# Maturing a Nanobody in Silico, Substitution by Substitution

The target is a pyridoxamine 5'-phosphate oxidase N-terminal domain-containing protein from *Paraoerskovia marina*.

Target sequence: MTSQNTDLRDESFLALTTFRRSGEGVATPVWAARDPQVDGALVVVTDLHSGKVKRLRNNPTITLQPCDARGNVRGETVTGTAVVLDGTTPADEATRKAAHAALRKKYGWQARALDLASKFRRKQERTYLRLTLDDGQDATA

Starting nanobody, numbered sequentially along the chain: QVQLQESGGGLVQAGGSLRLSCAASGSIVSRSMSTWYRQAPGKQREWVATMTRRGYTYYASSVEGRFTLSRDNAKNTVYLQMNSLKPEDTAVYYCNLISGSSDYWGQGTQVTVSS

Every structure here is a computed model, and every effect on binding comes from a calculated interface score, not from a laboratory measurement.

## Mutant 1: M33Q + R53K + Y58H + D103E

The first mutant changes four binder residues in the starting design, which serves as the current lead. In CDR1, M33 rests against the target's T61 and T79. In CDR2, R53 packs on the target's D134 and Q137 and hydrogen-bonds to D134 through both its backbone and its side chain, while Y58 packs on the target's P60 and T81. D103, in CDR3, has no steady partner.

Together, the four substitutions are predicted to be harmful, so the current lead stays as it was. The model no longer places this mutant with confidence, and no new contacts can be read from it. M33Q puts a polar side chain where a greasy one sat, which may contribute, but nothing here separates the four effects.

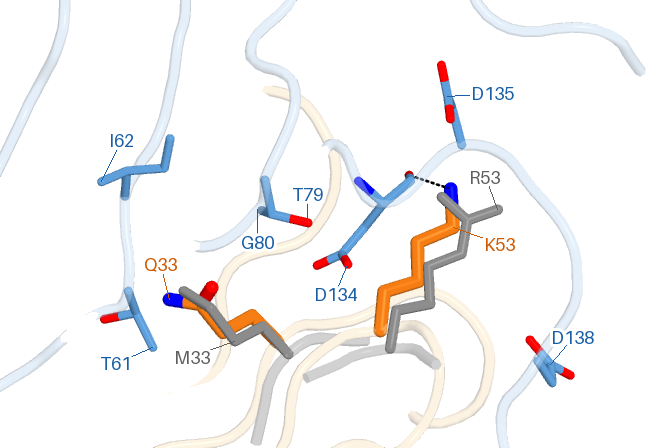
Close-up of R53K and M33Q near the target's T61, I62, T79, G80, D134, D135 and D138, with old side chains gray, new ones orange and target residues blue. Dashes in these pictures mark polar contacts in a single prediction; the text goes by what most predictions agree on, which may be fewer bonds.

## Mutant 2: Y56E

This single substitution sits in CDR2, where the binder's Y56 makes no steady contact with the target. It replaces a large aromatic side chain with a smaller, negatively charged one.

Y56E is predicted to be helpful, and it is carried forward into the current lead. E56 itself only grazes the target's T81. Nearby, the binder's R54 gains a side-chain hydrogen bond to the backbone of the target's L133. That new bond may account for part of the gain, although the direct contact at position 56 is too slight to explain much.

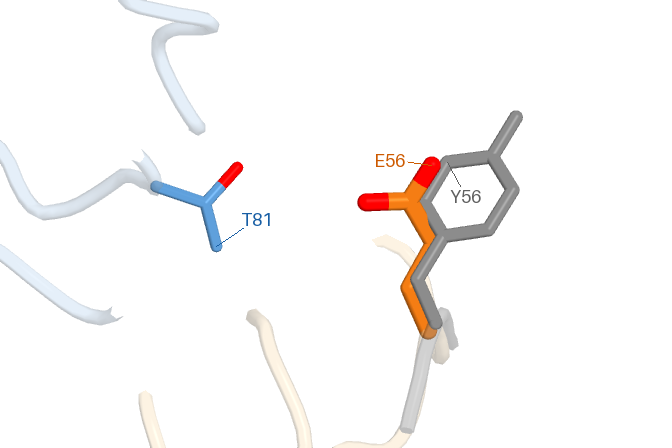
Close-up of Y56E beside the target's T81.

## Mutant 3: M33T + E56N + Y58H + I98L

Four binder positions change at once. M33 lies on the target's T61 and T79, and I98, in CDR3, also packs on T79. Y58 covers the target's P60 and T81, while the recently introduced E56 just reaches T81.

The combination is predicted to be very harmful, and none of it is kept. The binding pose is no longer modelled with confidence, so the replacement contacts are unknown. M33T shortens a side chain that fills space against the target, a plausible source of trouble, but the blame cannot be divided among the four.

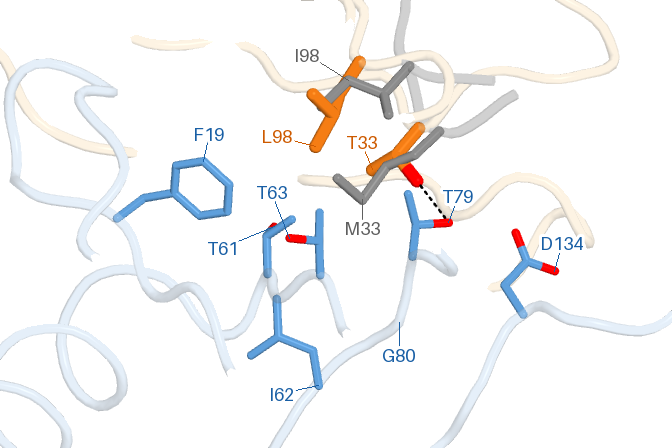
Close-up of M33T and I98L near the target's F19, T61, I62, T63, T79, G80 and D134.

## Mutant 4: S99R

S99 belongs to CDR3 but has no steady contact with the target. The substitution exchanges a small polar side chain for a long, positively charged one.

By the computed score, S99R alone is harmless: it brings no real change, and the current lead keeps S99. R99 finds no steady target contact either. The likely reason is simply that this side chain lies away from the interface, where even a large change in size and charge has little to act on.

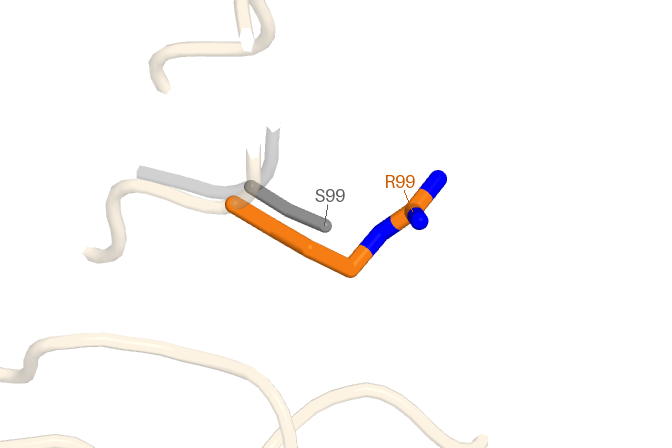
Close-up of S99R, with no target residue close enough to be drawn.

## Mutant 5: T50E

T50 is a CDR2 residue that packs on the target's T61. Glutamate is larger and brings a negative charge to the spot.

This one substitution is predicted to be very harmful, and T50 is retained. The model loses confidence in how the nanobody sits, so no contact can be assigned to E50. Since the edit stands alone, the effect belongs to it. A plausible cause is the cost of pressing a charged group against an uncharged part of the target.

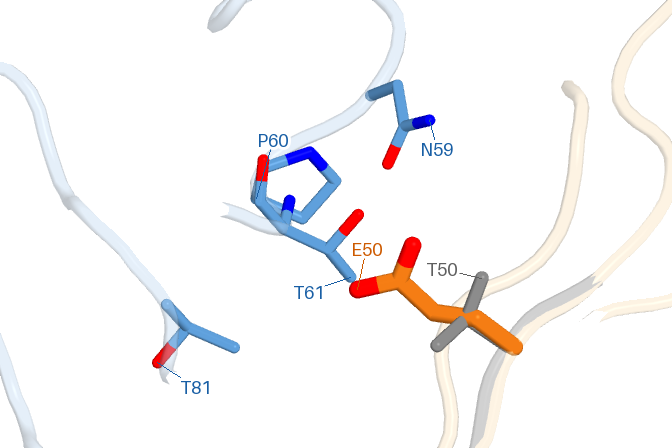
Close-up of T50E, laid onto the earlier design's pose, near the target's N59, P60, T61 and T81.

## Mutant 6: T52R

Also in CDR2, the binder's T52 lightly touches the target's T81 and D134. Arginine offers far more reach, along with a positive charge that could pair with D134.

Despite that promise, T52R is predicted to be merely harmless, and the current lead keeps T52. R52 does form a salt bridge with the target's D134, hydrogen bonds to T81 and to the backbone of T132, and packing against G80, T81, T132 and D134. Such a rich set of contacts with no predicted gain suggests that their benefit is offset, perhaps by the cost of drawing a charged side chain out of water.

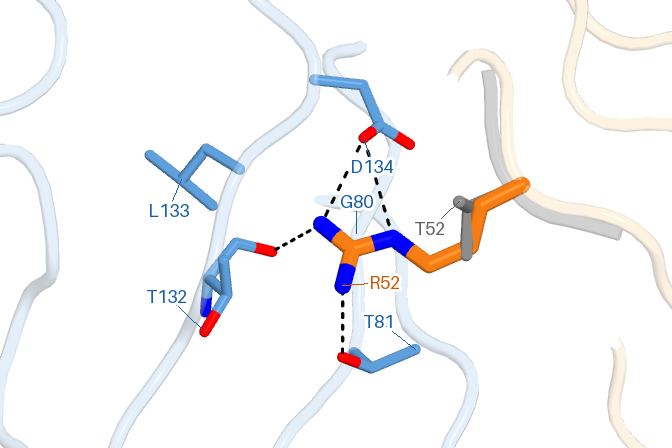
Close-up of T52R near the target's G80, T81, T132, L133 and D134.

## Mutant 7: R31L + Y58H + S99R + D103Q

Of these four binder residues, only Y58 has a firm hold on the target, packing on P60 and T81. R31 in CDR1, and S99 and D103 in CDR3, lack steady contacts.

As a group, the substitutions are predicted to be helpful, and all four join the current lead. H58 still packs on the target's P60 and T81, and Q103 now brushes G23. L31 and R99 remain without steady partners. Elsewhere, the binder's I98 adds packing on the target's F19, and W105 settles on G23. This extra CDR3 and framework packing may underlie the gain. S99R did nothing noticeable alone, but the test does not show which of the other substitutions matters.

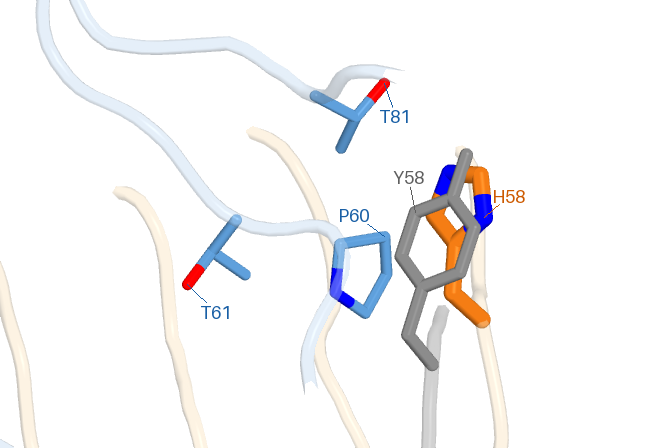
Close-up of Y58H near the target's P60, T61 and T81.

## Mutant 8: R53H + R54N + I98H + G100H

The binder's R53 holds the target's D134 by packing and by backbone and side-chain hydrogen bonds. R54 forms a salt bridge with the target's D138 and a hydrogen bond to the backbone of L133. In CDR3, I98 packs on the target's F19 and T79, while G100 grazes T77.

The set is predicted to be very harmful, and the current lead is unchanged. H53 keeps only packing on D134, and N54 turns to D134, giving up its links to D138 and L133. H98 packs on F19 and T63 instead of T79, and H100 makes only light contact with E76 and T77. The binder's Y37 also loses a hydrogen bond to the target's N59. Losing charge pairing and greasy packing together plausibly explains the drop, without ranking the four edits.

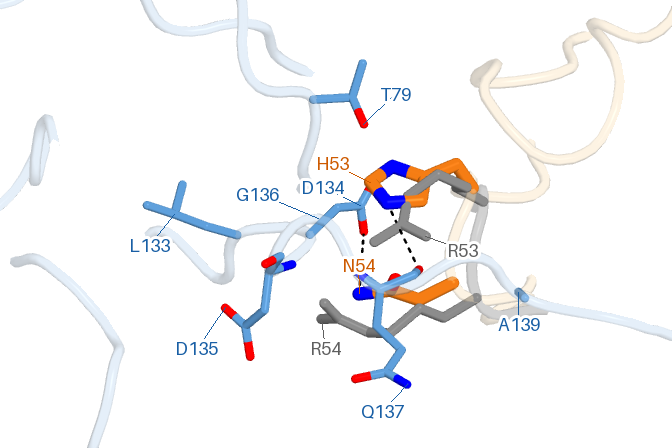
Close-up of R54N and R53H near the target's T79, L133, D134, D135, G136, Q137 and A139.

## Mutant 9: T50H

This mutant returns to position 50 in CDR2, where the binder's T50 packs on the target's T61. Histidine is larger than threonine, and it is both aromatic and polar.

T50H is predicted to be helpful, and H50 enters the current lead. It packs on the target's P60, T61 and T81 and hydrogen-bonds to both threonines. The binder's M33 also gains packing on G80, and Q103 a side-chain hydrogen bond to the backbone of G23. Histidine probably suits this patch because its ring fills space while its polar atoms satisfy the threonines.

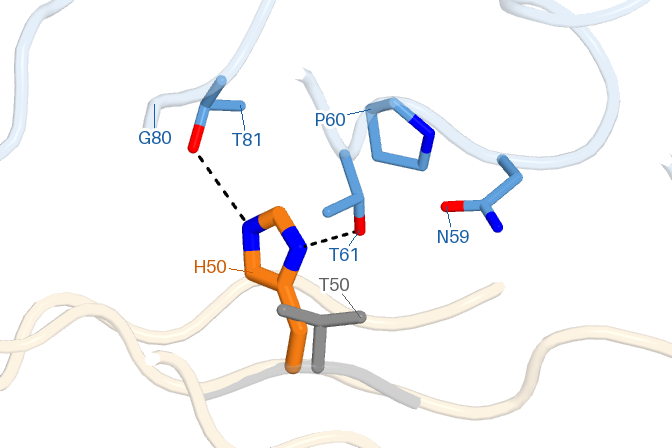
Close-up of T50H near the target's N59, P60, T61, G80 and T81.

## Mutant 10: M33V

The binder's M33 now packs on three target residues, T61, T79 and G80. Valine keeps the greasy character but is shorter.

On its own, this substitution is predicted to be harmful, and M33 stays. V33 keeps only the packing on T79, and the binder's I98 loses its own contact with that same threonine. The likely lesson is that hydrophobic character is not enough here: the side chain also needs methionine's length to cover the surface.

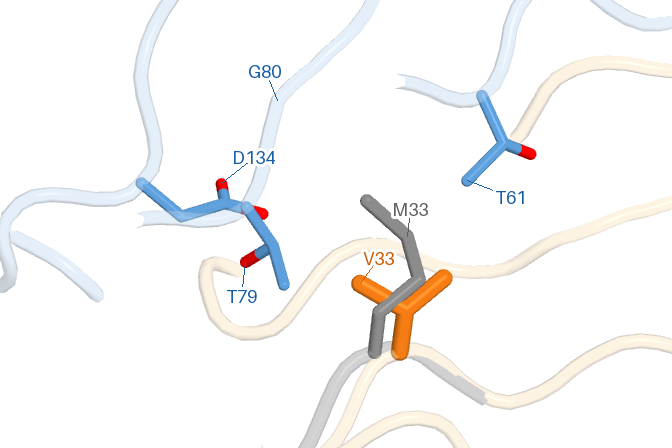
Close-up of M33V near the target's T61, T79, G80 and D134.

## Mutant 11: L31M + R53L + G55N + G100D

L31, G55 and G100 of the binder touch the target only lightly, at D138, at A139, and at T63 and T77 respectively. R53 does more, with a backbone hydrogen bond to D134, packing on D134 and a salt bridge with D138.

Taken together, these changes are predicted to be harmless, and none is adopted. L53 loses the salt bridge but keeps the backbone hydrogen bond and the packing on D134. M31 and N55 have no steady contact, and D100 barely meets T77. The salt bridge may therefore matter less than it appears, unless another substitution compensates for its loss.

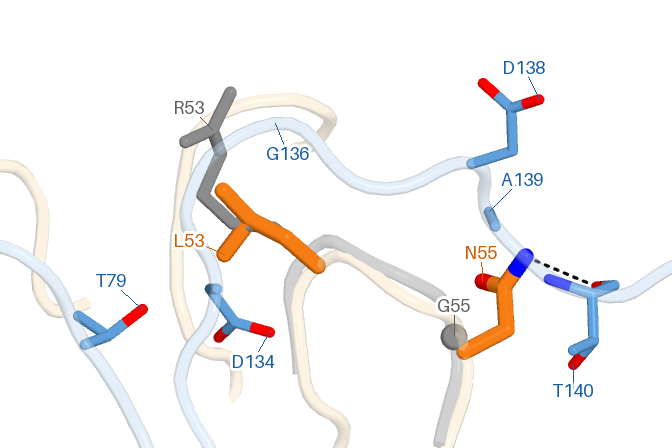
Close-up of R53L and G55N near the target's T79, D134, G136, D138, A139 and T140.

## Mutant 12: T35V + T52S + R54T + I98M

The binder's T35 lightly touches the target's T61, and T52 packs on D134. R54 makes a backbone hydrogen bond to D134, and I98 packs on F19 and T79.

This combination is predicted to be harmful, leaving the current lead in place. M98 keeps both of I98's contacts and adds T61, and V35 still grazes T61. S52, however, barely reaches D134, and T54 swaps its hydrogen bond for packing on D138. The binder's W47 and Q103 also lose hydrogen bonds, to the target's N59 and to the backbone of G23. These scattered polar losses may outweigh the added packing.

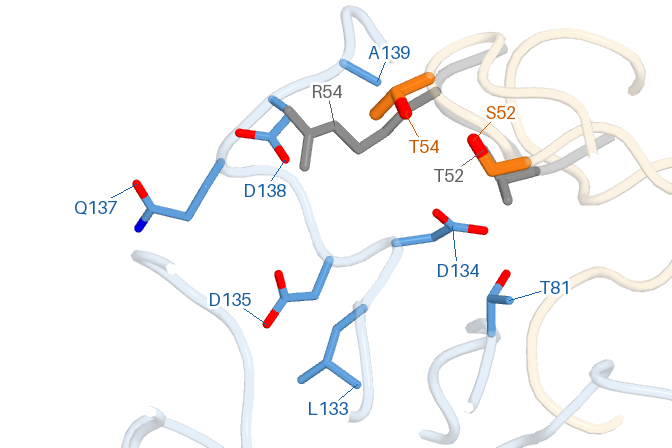
Close-up of R54T and T52S near the target's T81, L133, D134, D135, Q137, D138 and A139.

## Mutant 13: M33K

Here the binder's M33, packed on the target's T61, T79 and G80, gives way to lysine. The new side chain is also long, but it ends in a positive charge.

M33K is predicted to be very harmful, so methionine remains. The mutant has no reliably modelled pose from which to read contacts. With length largely preserved, the charge is the likely problem, since the residues M33 covers offer no opposite charge to balance it.

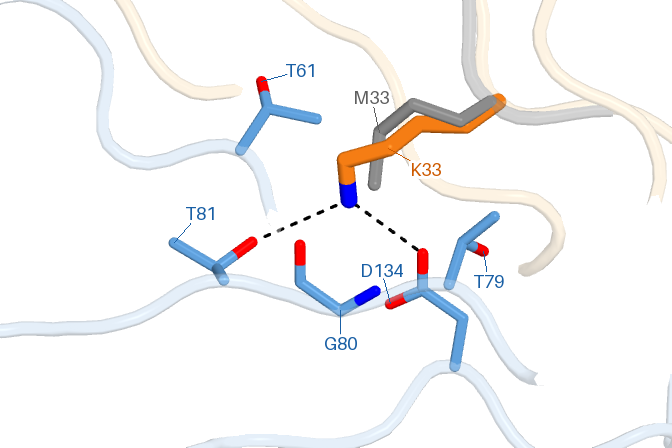
Close-up of M33K near the target's T61, T79, G80, T81 and D134.

## Mutant 14: L31A

L31, in CDR1, came in with an earlier group of substitutions and only grazes the target's D138. Alanine trims it to a stub.

The change is predicted to be harmless, and the current lead keeps L31. A31 has no steady contact with the target. Because leucine's touch was so light, there was probably little binding to lose.

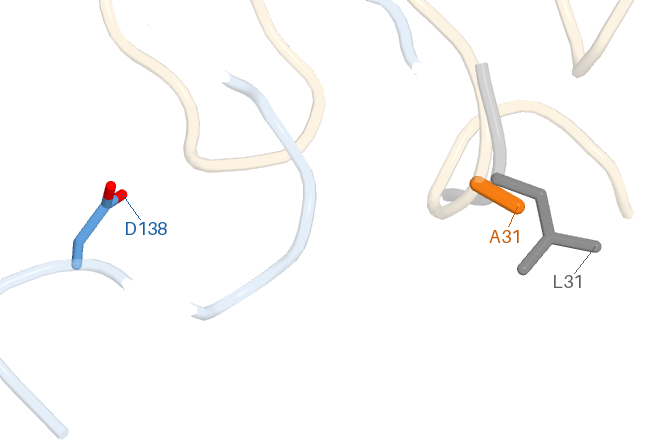
Close-up of L31A near the target's D138.

## Mutant 15: S101F

In CDR3, the binder's small S101 lightly touches the target's T77. Phenylalanine puts a bulky aromatic ring in its place.

S101F is predicted to be harmful and is not carried forward. F101 packs on the target's Q65 instead, so the position gains a firmer contact while the predicted binding weakens. A large greasy ring against a polar glutamine may be a poor match, though the contacts alone do not settle the matter.

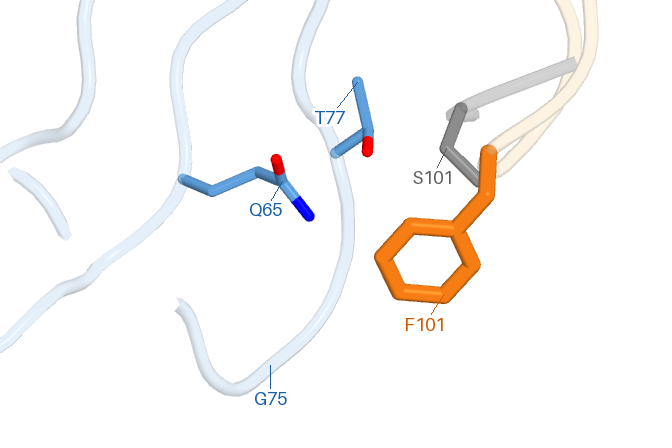
Close-up of S101F near the target's Q65, G75 and T77.

## Mutant 16: S30N

S30 is another CDR1 residue with only a faint touch on the target's D138. Asparagine is somewhat larger and still polar.

This substitution is predicted to be harmless, and S30 stays. N30 makes no steady contact with the target. As at position 31, the original touch was probably too weak for its loss to register.

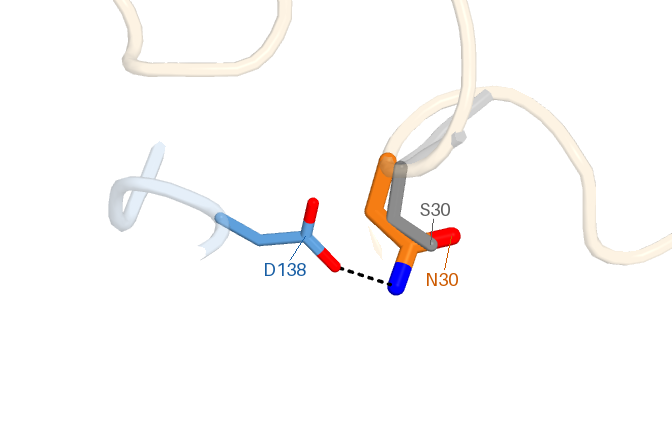
Close-up of S30N near the target's D138.

## Mutant 17: R53K + H58S + I98H + G100Y

The binder's R53 packs on the target's D134, hydrogen-bonds to it through its backbone and pairs with D138. H58 packs on T81, I98 on F19 and T79, and G100 grazes T63 and T77.

The four together are predicted to be very harmful, and the current lead stands. K53 reproduces every listed contact of R53, so the loss probably lies elsewhere. S58 barely touches T81, as expected of a smaller side chain. H98 keeps F19 and T79 and adds T63, while Y100 hydrogen-bonds to D138. The contacts do not account for so large a drop.

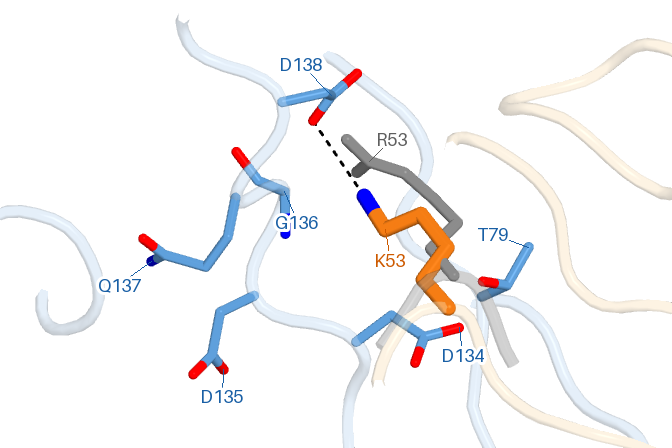
Close-up of R53K near the target's T79, D134, D135, G136, Q137 and D138.

## The final design

The best design carries R31L + T50H + Y56E + Y58H + S99R + D103Q. It is predicted to bind far better than the starting nanobody, and its modelled interface is confident.

Final sequence: QVQLQESGGGLVQAGGSLRLSCAASGSIVSLSMSTWYRQAPGKQREWVAHMTRRGETHYASSVEGRFTLSRDNAKNTVYLQMNSLKPEDTAVYYCNLIRGSSQYWGQGTQVTVSS

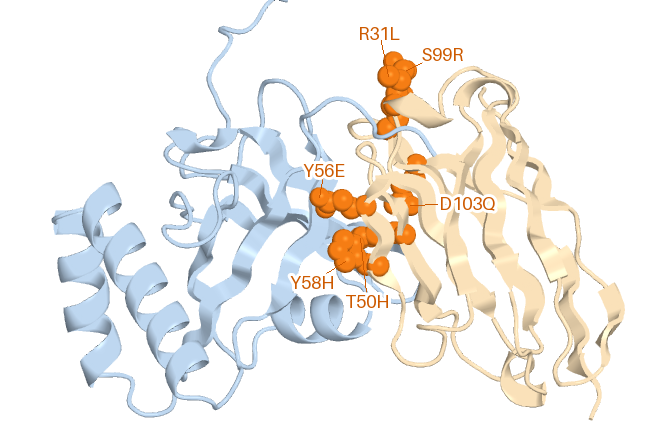
The whole final complex, with the target pale blue, the binder pale orange and the side chains that differ from the start shown as orange spheres.

## What this target wants from a binder

The predictions favor a long, uncharged, greasy side chain at position 33, facing the target's T61, T79 and G80. Valine is too short and lysine too charged; glutamine and threonine appear only in losing groups. Position 50 favors histidine, which can pack and hydrogen-bond beside P60, T61 and T81, while glutamate is to be avoided.

At position 98, isoleucine packs well on F19 and T79. Both groups containing histidine there fare very badly, which is suggestive but not proof. Histidine at 58 works in the final design, yet its own contribution is never isolated.

Around the target's D134 and D138, positively charged R53 looks sensible but not essential, since leucine is tolerated in one group. Arginine at 52 shows that added polar contacts need not improve predicted binding. Glutamate at 56 is favored despite its slight contact.

Positions 30, 31 and 99 tolerate the single changes tried and offer little leverage. Position 101 is better left small than filled with phenylalanine. The framework residues Y37, R45, W47 and W105 also support the modelled interface, but they are never varied, so keeping them is a cautious choice, not a tested rule.